A phenylalanine on one strand of the target, a lipocalin-like domain-containing protein from Tenacibaculum, is touched by both chains of the antibody Fv considered here. It belongs to a site of largely hydrophobic strand residues interspersed with polar and charged ones. Everything said here about structures and binding comes from computational prediction, not from measurement.

The target sequence is: MKRVIILLFLMLGTTSLSYSQELKTLVSGKWFVDSMKIGDEKFEFSDGKNWLELSPDGRYQVMMSNKEESGTWKLIAGAKELEFDNESFEENLKIEKITETMLLVSARNKETIYTMWLKK

The starting design is: VH: EVQLQQSGPGLVKPSQTLSLTCAISGDSLTSSNSLWNWIRQSPSRGLEWLGRTYYRSRWHNDYAVSVKSRITINPDTSKNQFSLQLNSVTPEDTAVYYCARQTVYEWWTLPLIILNVWGQGTMVTVSS VL: QAVVTQPASVSGSPGQSITISCTGTSSNIGRNNYVSWYQQHPGKAPKLIIYEAGARPSGISYRFSGSKSGNTASLTISGLQAEDEANYYCSSYNGGYSFGGGTKVTVL

Backbone model:
């Protein structure tokens, strides 16, 4: 009875941890910006010069418009959000869609909504 | 979509004040990402930036050195318009005058600065 | 006077590529990556075609490309077409705009 209950509890805990780790594995890596929608305007970024690298150890590096920045990030798995230590964000990035090759995120900065399509 | 519609007289006498207005639709004069510019174009001088007005906590103005002593750019929030006044004009001020929206997006390392929406232009002749 | 220099004219045949130079100094073109290009047809307002030295707004043909090295920016129009016949202006930005003198492109 006791050992069966402990095993069941471990399997449930392991399952929850697996889901969170699977999402982190998908998100981690180097993502190239394909395009952005900024308010009502759409911009192409698909020349390979704009990217976001999310390291599994919680560090990030970003290159946008020939300007580089780095810092720390974390995944809020239950909310499907990315949190950064950068004061440029008023809100976390919301993960709208993710596959092995595509990441769609959105956020508000001041009164402007940003939507970003990235690919591996 | 943002549109800029210009108005004002096309003929001004020397020594008088040139006065033009730019009406904004699809955006707000006080938008934190927008700066409101005047540019002119003549055959002899080409495109010449004159100045701008914008709102960030308060109203700001920046003017080109070449016209700074004669120019005023004023916002009118009640009409969602901004104006150009250029004092003491001479025939050298004859040009097509444009208003234009400059947009600045500052998100992460993205300092995107574009001059992307232009008014239709107003030909202003300075002549007796 | 424009502090940024462009050739007065450039011509090419349909289907060819042409390049327009925009030369300044380390205090304007060379200062930062805020170099833009504008196309202007007769009687029309300038239209933004390149920003950030080489990026395109949505809806601008990939035939237009830009680059910058040191104090010189370049606009290249590949696959030249009749509708590309226009004046082209570059700009630099340092708190305000400075424009080149313009280049008339003629399609032969």
């Amino acid at each position: 009875m006791k050992r069966v209950i402990i095993l069941l509890f471990l399997m449930l805990g392991t399952t929850s941890l697996s889901y969170s780790q699977e999402l982190k594995t998908l998100v981690s890596g180097k993502w190239f910006v394909d395009s952005m929608k900024i308010g009502d305007e759409k911009f192409e970024f698909s020349d390979g010069k704009n990217w976001l690298e999310l390291s599994p150890d919680g560090r990030y590096q970003v290159m946008m418009s020939n300007k580089e920045e780095s810092g720390t990030w974390k995944l809020i798995a239950g909310a499907k959000e990315l949190e950064f230590d950068n004061e440029s964000f008023e809100e976390n990035l919301k993960i709208e869609k993710i596959t092995e090759t595509m990441l769609l995120v959105s956020a508000r900065n001041k009164e402007t909504i940003y939507t970003m399509w990235l690919k591996k | 979509e943002v549109q800029l519609q210009q108005s004002g007289p096309g003929l001004v006498k020397p020594s008088q004040t040139l006065s033009l207005t730019c009406a904004i639709s699809g955006d707000s004069l006080t938008s934190s990402n927008s700066l409101w510019n005047w540019i002119r174009q003549s055959p002899s001088r080409g495109l010449e930036w004159l100045g701008r007005t914008y709102y960030r906590s308060r109203w700001h103005n920046d003017y080109a050195v070449s016209v700074k002593s004669r120019i005023t750019i004023n916002p009118d929030t009640s009409k969602n318009q901004f104006s150009l006044q250029l004092n003491s004009v001479t025939p050298e001020d004859t040009a097509v005058y444009y208003c234009a929206r400059q947009t600045v997006y500052e998100w992460w390392t993205l300092p995107l600065i574009i001059l992307n929406v232009w008014g239709q232009g107003t030909m202003v002749t300075v002549s007796s | 006077q424009a502090v940024v220099t462009q050739p007065a004219s450039v011509s090419g045949s349909p289907g060819q590529s042409i390049t327009i130079s925009c030369t300044g100094t380390s205090s304007n073109i060379g200062r930062n990556n805020y170099v833009s290009w504008y196309q202007q047809h007769p009687g029309k307002a300038p239209k933004l075609i390149i920003y950030e030295a080489g990026a395109r707004p949505s809806g601008i043909s990939y035939r237009f490309s830009g680059s910058k090295s040191g104090n010189t920016a370049s606009l290249t129009i590949s696959g030249l077409q009749a509708e590309d016949e226009a004046n082209y202006y570059c700009s630099s930005y340092n708190g305000g705009y400075s424009f080149g003198g313009g280049t008339k492109v003629t399609v032969l």

Numbering runs sequentially along each chain, and residues without a heavy-chain or light-chain label belong to the target. The phenylalanine is F43. In the starting design, which serves as the first reference, most contacts come from CDR-H3, where heavy-chain Y105, W107 and W108 lie against the target's strands.

Under light-chain R31->G and Y34->Q, both in CDR-L1, the predicted affinity moves upward. Position 31 has no stable contact before or after, and the new glutamine only grazes S65. The gains appear in CDR-H3, where heavy-chain W108 and T109 reach M64 and heavy-chain L112 reaches F45. The effect may therefore be indirect, and neither change can be credited alone. This variant becomes the reference.

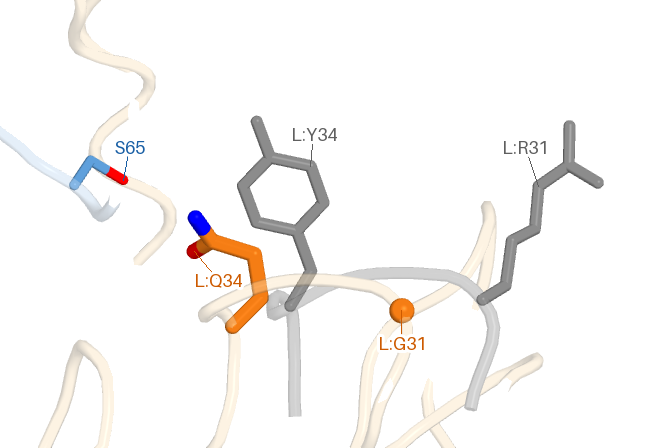
Light-chain R31->G and Y34->Q near S65, with old side chains in gray, new ones in orange and target residues in blue. Here and below, any dashes link polar atoms that lie close in one sampled model; the text counts only contacts that most of the models share.

Benchmarked against the reference, the variant with heavy-chain Y105->L and light-chain A55->G ranks far lower for predicted binding. The tyrosine rests on I38, F43 and Y114 and hydrogen-bonds to E41. Leucine keeps I38 and Y114 and adds M36, but misses F43 and has no hydroxyl for E41. Light-chain position 55 only brushes E44 either way, so the tyrosine's removal is the likelier cause.

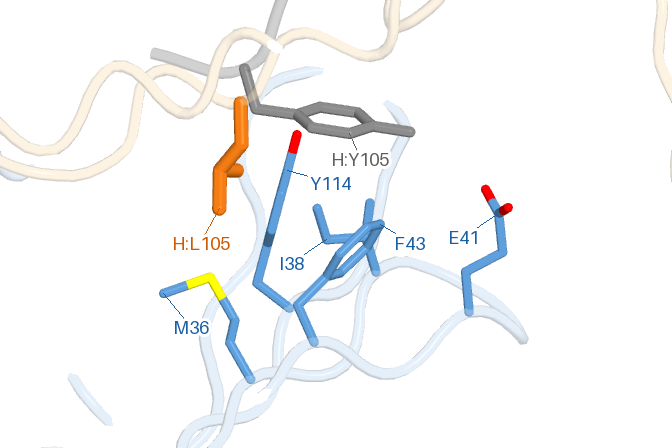
Heavy-chain Y105->L with M36, I38, E41, F43 and Y114.

Predicted binding after heavy-chain L110->H and L112->K deteriorates sharply. In the reference, the first leucine lies against M36 and F45, the second against F43 and F45. The variant cannot be placed reliably on the target, so its contacts are unknown, but polar and charged groups would plausibly suit this greasy surface poorly.

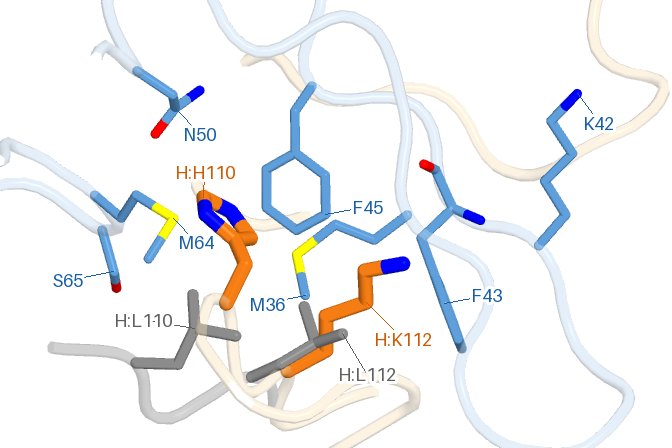
Heavy-chain L110->H and L112->K, laid onto the reference pose, with M36, F43, F45 and nearby residues.

With heavy-chain T109->K alone, the computed affinity falls steeply. The threonine hydrogen-bonds to the backbone of M64 and K67 while sitting against K67 and E69. The lysine variant has no trustworthy pose. Although E69 offers an opposite charge, a long side chain probably cannot replace a short hydroxyl held so close to the target backbone.

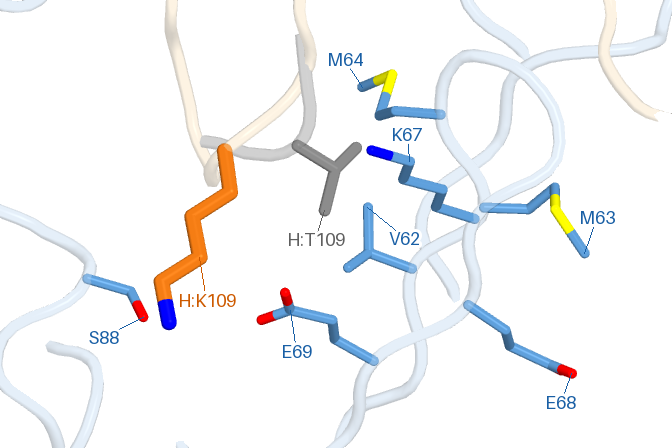
Heavy-chain T109->K with M64, K67, E69 and their neighbours.

The variant combining heavy-chain P111->F with light-chain Q34->Y, which restores the original tyrosine, ranks higher for predicted binding. The phenylalanine keeps the proline's backbone hydrogen bond to S65 but loses its contact with K67, which the tyrosine now skims. Elsewhere, heavy-chain L110 gains Y114, heavy-chain N116 bonds to E41, and light-chain A55 meets F45. Removing the proline may let the loop settle differently, though the two changes are not separated. Both pass into the new reference.

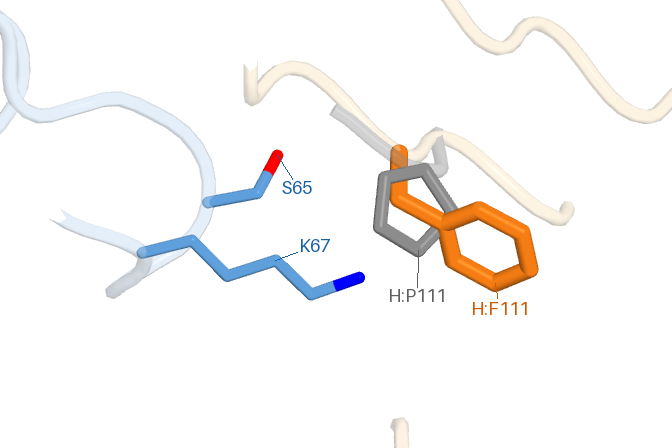
Heavy-chain P111->F beside S65 and K67.

Modelled binding after heavy-chain T109->S remains comparable. Serine makes the same hydrogen bonds to the M64 and K67 backbone and the same contacts with K67 and E69, although heavy-chain W108 loses its bond to E69. Set beside the lysine result, this suggests that a small hydroxyl side chain matters and the methyl group is dispensable. The reference keeps threonine.

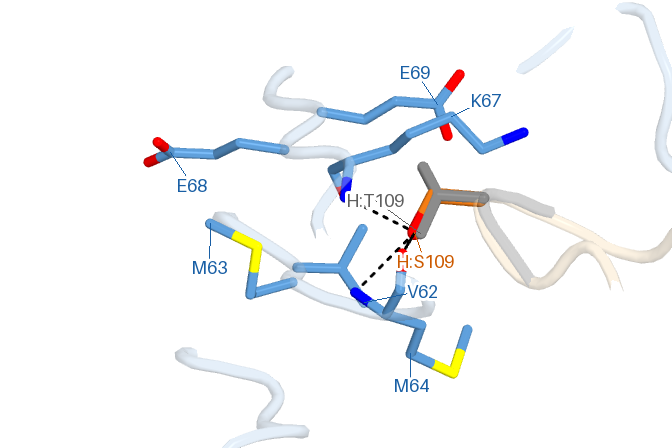
Heavy-chain T109->S with M64, K67, E69 and their neighbours.

Under light-chain Y51->I, a framework change, the predicted affinity rises. Both side chains lie against F43, but with isoleucine the adjoining CDR-L2 engages further: light-chain A53 hydrogen-bonds through its backbone to N50, and light-chain R56 rests on E44. Light-chain E52 gives up a bond to S65, and heavy-chain L110 leaves F45. The smaller residue may let CDR-L2 approach more closely, and it is carried forward.

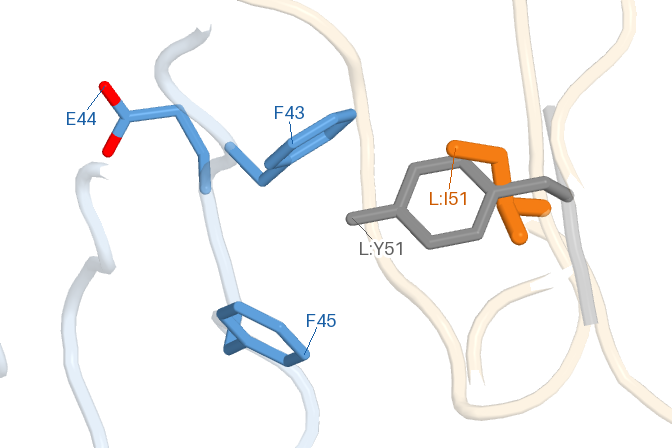
Light-chain Y51->I with F43, E44 and F45.

Compared with this new reference, the heavy-chain Y105->L and T109->L variant ranks far lower for predicted binding. At position 105 only the I38 contact survives. The leucine at 109 touches K67, E68 and E69 but has no hydroxyl to offer the target backbone. Each change removes hydrogen bonding, and their shares of the loss cannot be told apart.

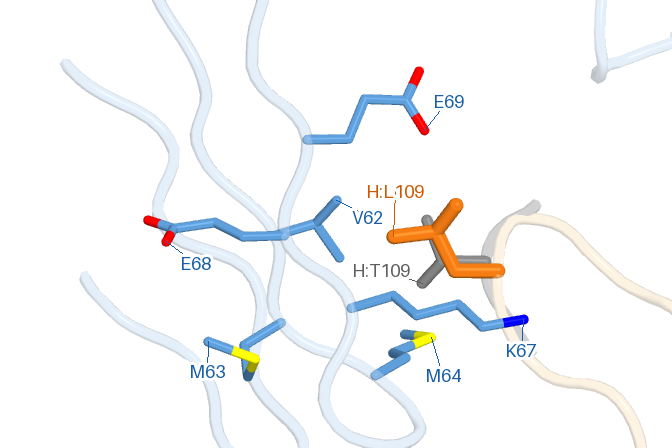
Heavy-chain T109->L with M64, K67, E68, E69 and their neighbours.

Expected binding after heavy-chain F111->N stays much the same. Either residue holds S65 through a backbone hydrogen bond, which needs no particular side chain. The aromatic ring therefore seems unlikely to explain the earlier gain, although phenylalanine stays in the reference.

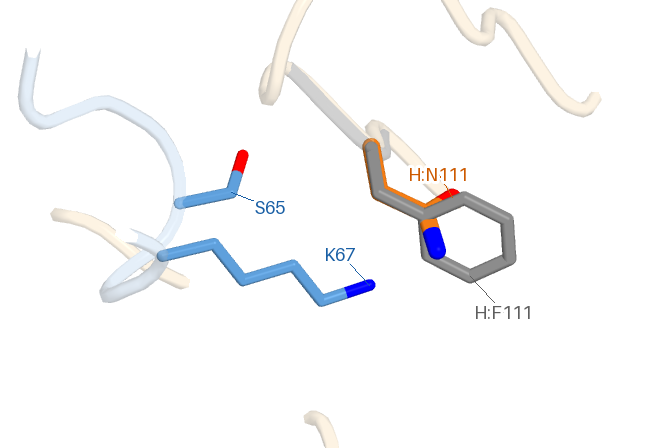
Heavy-chain F111->N beside S65 and K67.

With heavy-chain L110->I and light-chain A55->N, the predicted affinity moves downward. Isoleucine keeps M36 and M64 but loses Y114, while asparagine trades the alanine's contact with F45 for glancing ones with E44, F45 and N50. Heavy-chain Y105 also leaves F43, and heavy-chain E106 and T109 lose bonds to N109 and K67 respectively. Either the altered branching or the larger polar residue could be disturbing the fit.

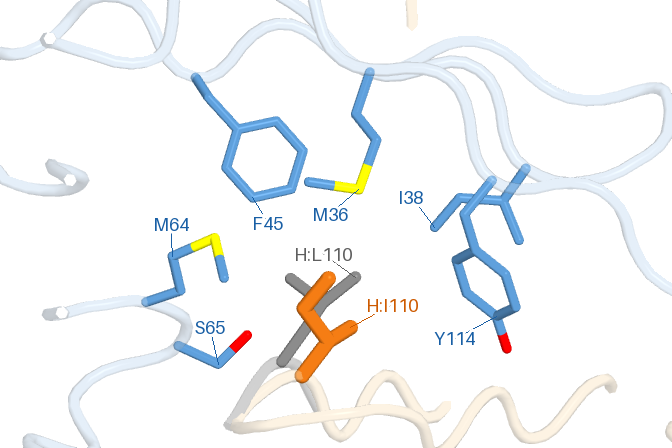
Heavy-chain L110->I with M36, M64, Y114 and nearby residues.

The heavy-chain S32->K and T109->R variant falls far below the reference in computed binding. In CDR-H1, lysine replaces the serine's hydrogen bonds to E111 with a salt bridge. Arginine forms another with E69 and bonds to S88, but the bonds to the M64 and K67 backbone disappear, and heavy-chain Y105 loses F43 and Y114. The charge pairs apparently do not compensate, which agrees with the other large residues at 109, though the lysine may contribute.

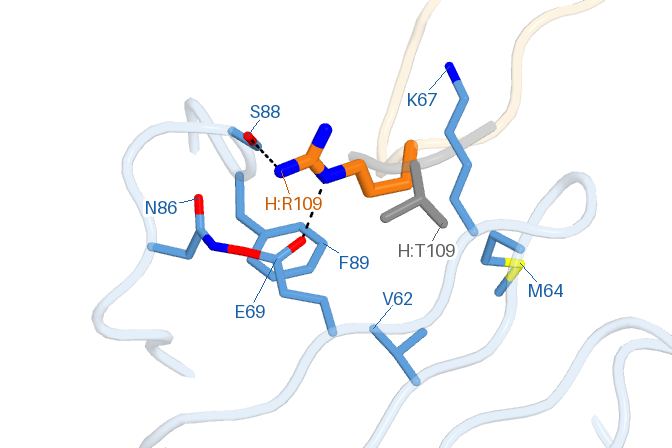
Heavy-chain T109->R with M64, K67, E69, S88 and nearby residues.

Predicted binding after heavy-chain W107->E and light-chain P57->L deteriorates severely. The tryptophan covers L93, N109, Y114 and M116. Glutamate touches F89 and Y114 and hydrogen-bonds to N109, but abandons L93 and M116, and heavy-chain Y105 loses E41 and F43. The new leucine rests on F43, which the proline only grazes. A charge in place of a broad ring among hydrophobic residues is the more probable cause.

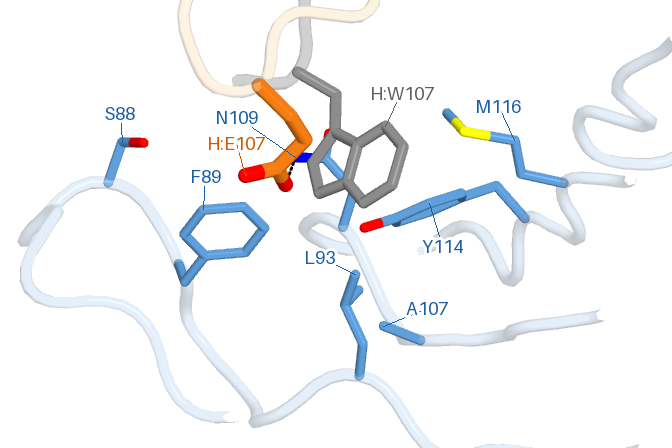
Heavy-chain W107->E with F89, L93, N109, Y114, M116 and nearby residues.

Under heavy-chain W108->D and F111->Q, the modelled affinity drops a long way. The tryptophan fills a pocket of L52, Y60, V62, M64, F84, F89 and L93 and hydrogen-bonds to E69. Aspartate reaches only N86, S88 and F89 and brings its negative charge near E69, while heavy-chain T109 loses its bonds to the target backbone. Glutamine retains the S65 bond and adds one to K67. Since position 111 tolerates asparagine, the emptied pocket is probably responsible.

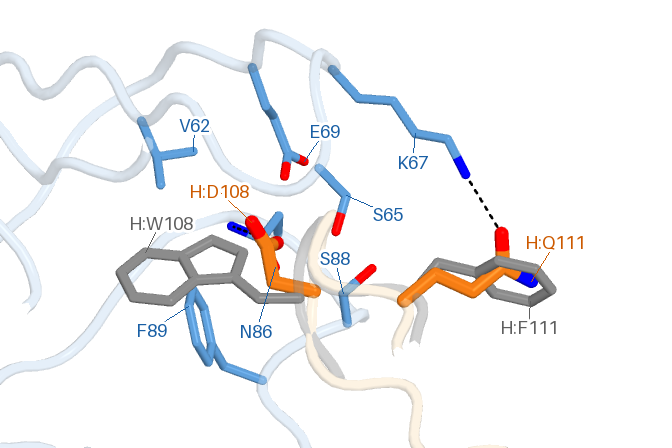
Heavy-chain W108->D and F111->Q with V62, S65, K67, E69, N86, S88 and F89.

Benchmarked against the reference, the heavy-chain S32->N variant ranks about equally for predicted binding. Asparagine gives up the hydrogen bonds to E111 and merely brushes K110, so those bonds seem to contribute little. The serine is retained.

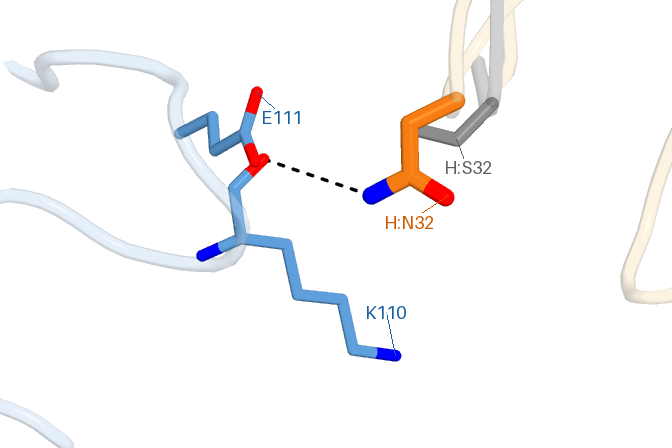
Heavy-chain S32->N beside K110 and E111.

Computed binding after heavy-chain L110->Y and light-chain A53->T worsens greatly. Tyrosine lies against M64 and S65, losing the leucine's M36 and Y114, and threonine loses the alanine's backbone bond to N50. Heavy-chain Y105 again parts from E41 and F43. Both positions may have little room for a different shape, but neither change is isolated.

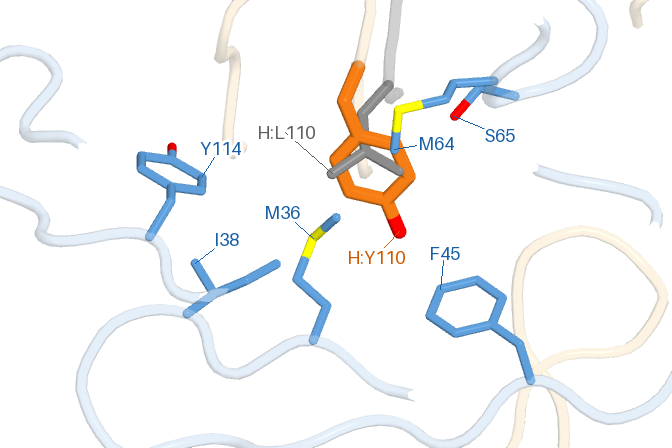
Heavy-chain L110->Y with M36, M64, S65, Y114 and nearby residues.

With heavy-chain R101->F and F111->Y, the predicted affinity hardly moves. The arginine's salt bridge to E41 vanishes with no stable contact in its place, and tyrosine preserves the backbone bond to S65. The bridge appears dispensable, unless the two changes offset each other. Heavy-chain Y105 loses F43 here too, so that loss alone need not be costly. Neither change is kept.

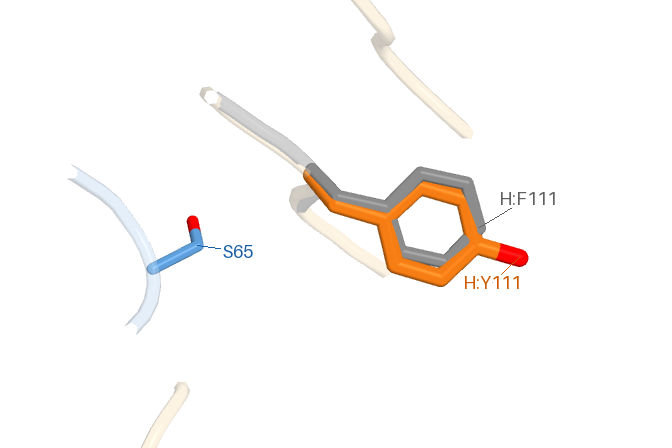
Heavy-chain F111->Y beside S65.

The heavy-chain I114->F variant ranks level with the reference for predicted binding. Both side chains rest on F43, suggesting that an aliphatic or an aromatic group serves equally there. Isoleucine remains.

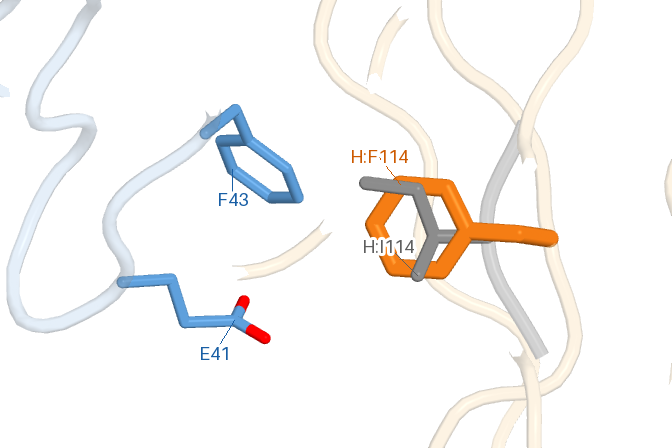
Heavy-chain I114->F with E41 and F43.

The best design overall is thus the reference established by light-chain Y51->I, which also carries light-chain R31->G and heavy-chain P111->F. Its predicted binding is far better than that of the starting design, and its interface is modelled with confidence.

The final sequence is: VH: EVQLQQSGPGLVKPSQTLSLTCAISGDSLTSSNSLWNWIRQSPSRGLEWLGRTYYRSRWHNDYAVSVKSRITINPDTSKNQFSLQLNSVTPEDTAVYYCARQTVYEWWTLFLIILNVWGQGTMVTVSS VL: QAVVTQPASVSGSPGQSITISCTGTSSNIGGNNYVSWYQQHPGKAPKLIIIEAGARPSGISYRFSGSKSGNTASLTISGLQAEDEANYYCSSYNGGYSFGGGTKVTVL

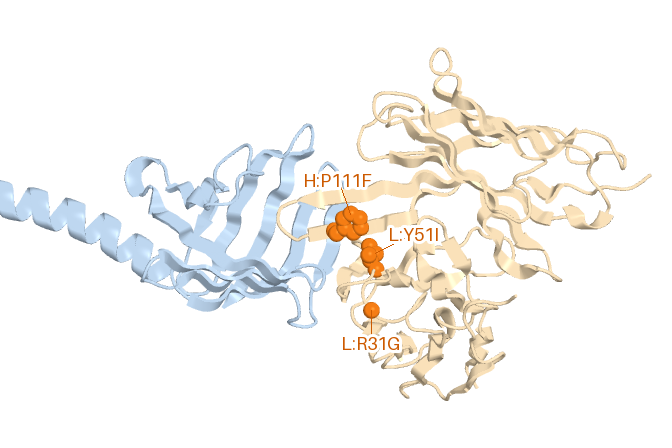
The final complex, with the target in pale blue, the binder in pale orange and side chains that differ from the start as orange spheres.

For this target, the predictions favor a CDR-H3 that lays large rings on the hydrophobic strands: heavy-chain W108 in the pocket around Y60 and F84, heavy-chain W107 over L93 and M116, and heavy-chain Y105 between I38, F43 and Y114 with its hydroxyl on E41. They also favor leucine at heavy-chain 110, although the evidence for all these positions comes from paired changes. Heavy-chain 109 is best given threonine or serine, which can bond to the M64 and K67 backbone. In the light chain, isoleucine is preferred to tyrosine at 51 against F43, and the alanines at 53 and 55 are safest left alone. Heavy-chain 32, 101, 111 and 114 appear more permissive. The changes to avoid are charged or polar groups on the hydrophobic surface, smaller replacements for the central rings, and long side chains at heavy-chain 109, even when they offer a salt bridge.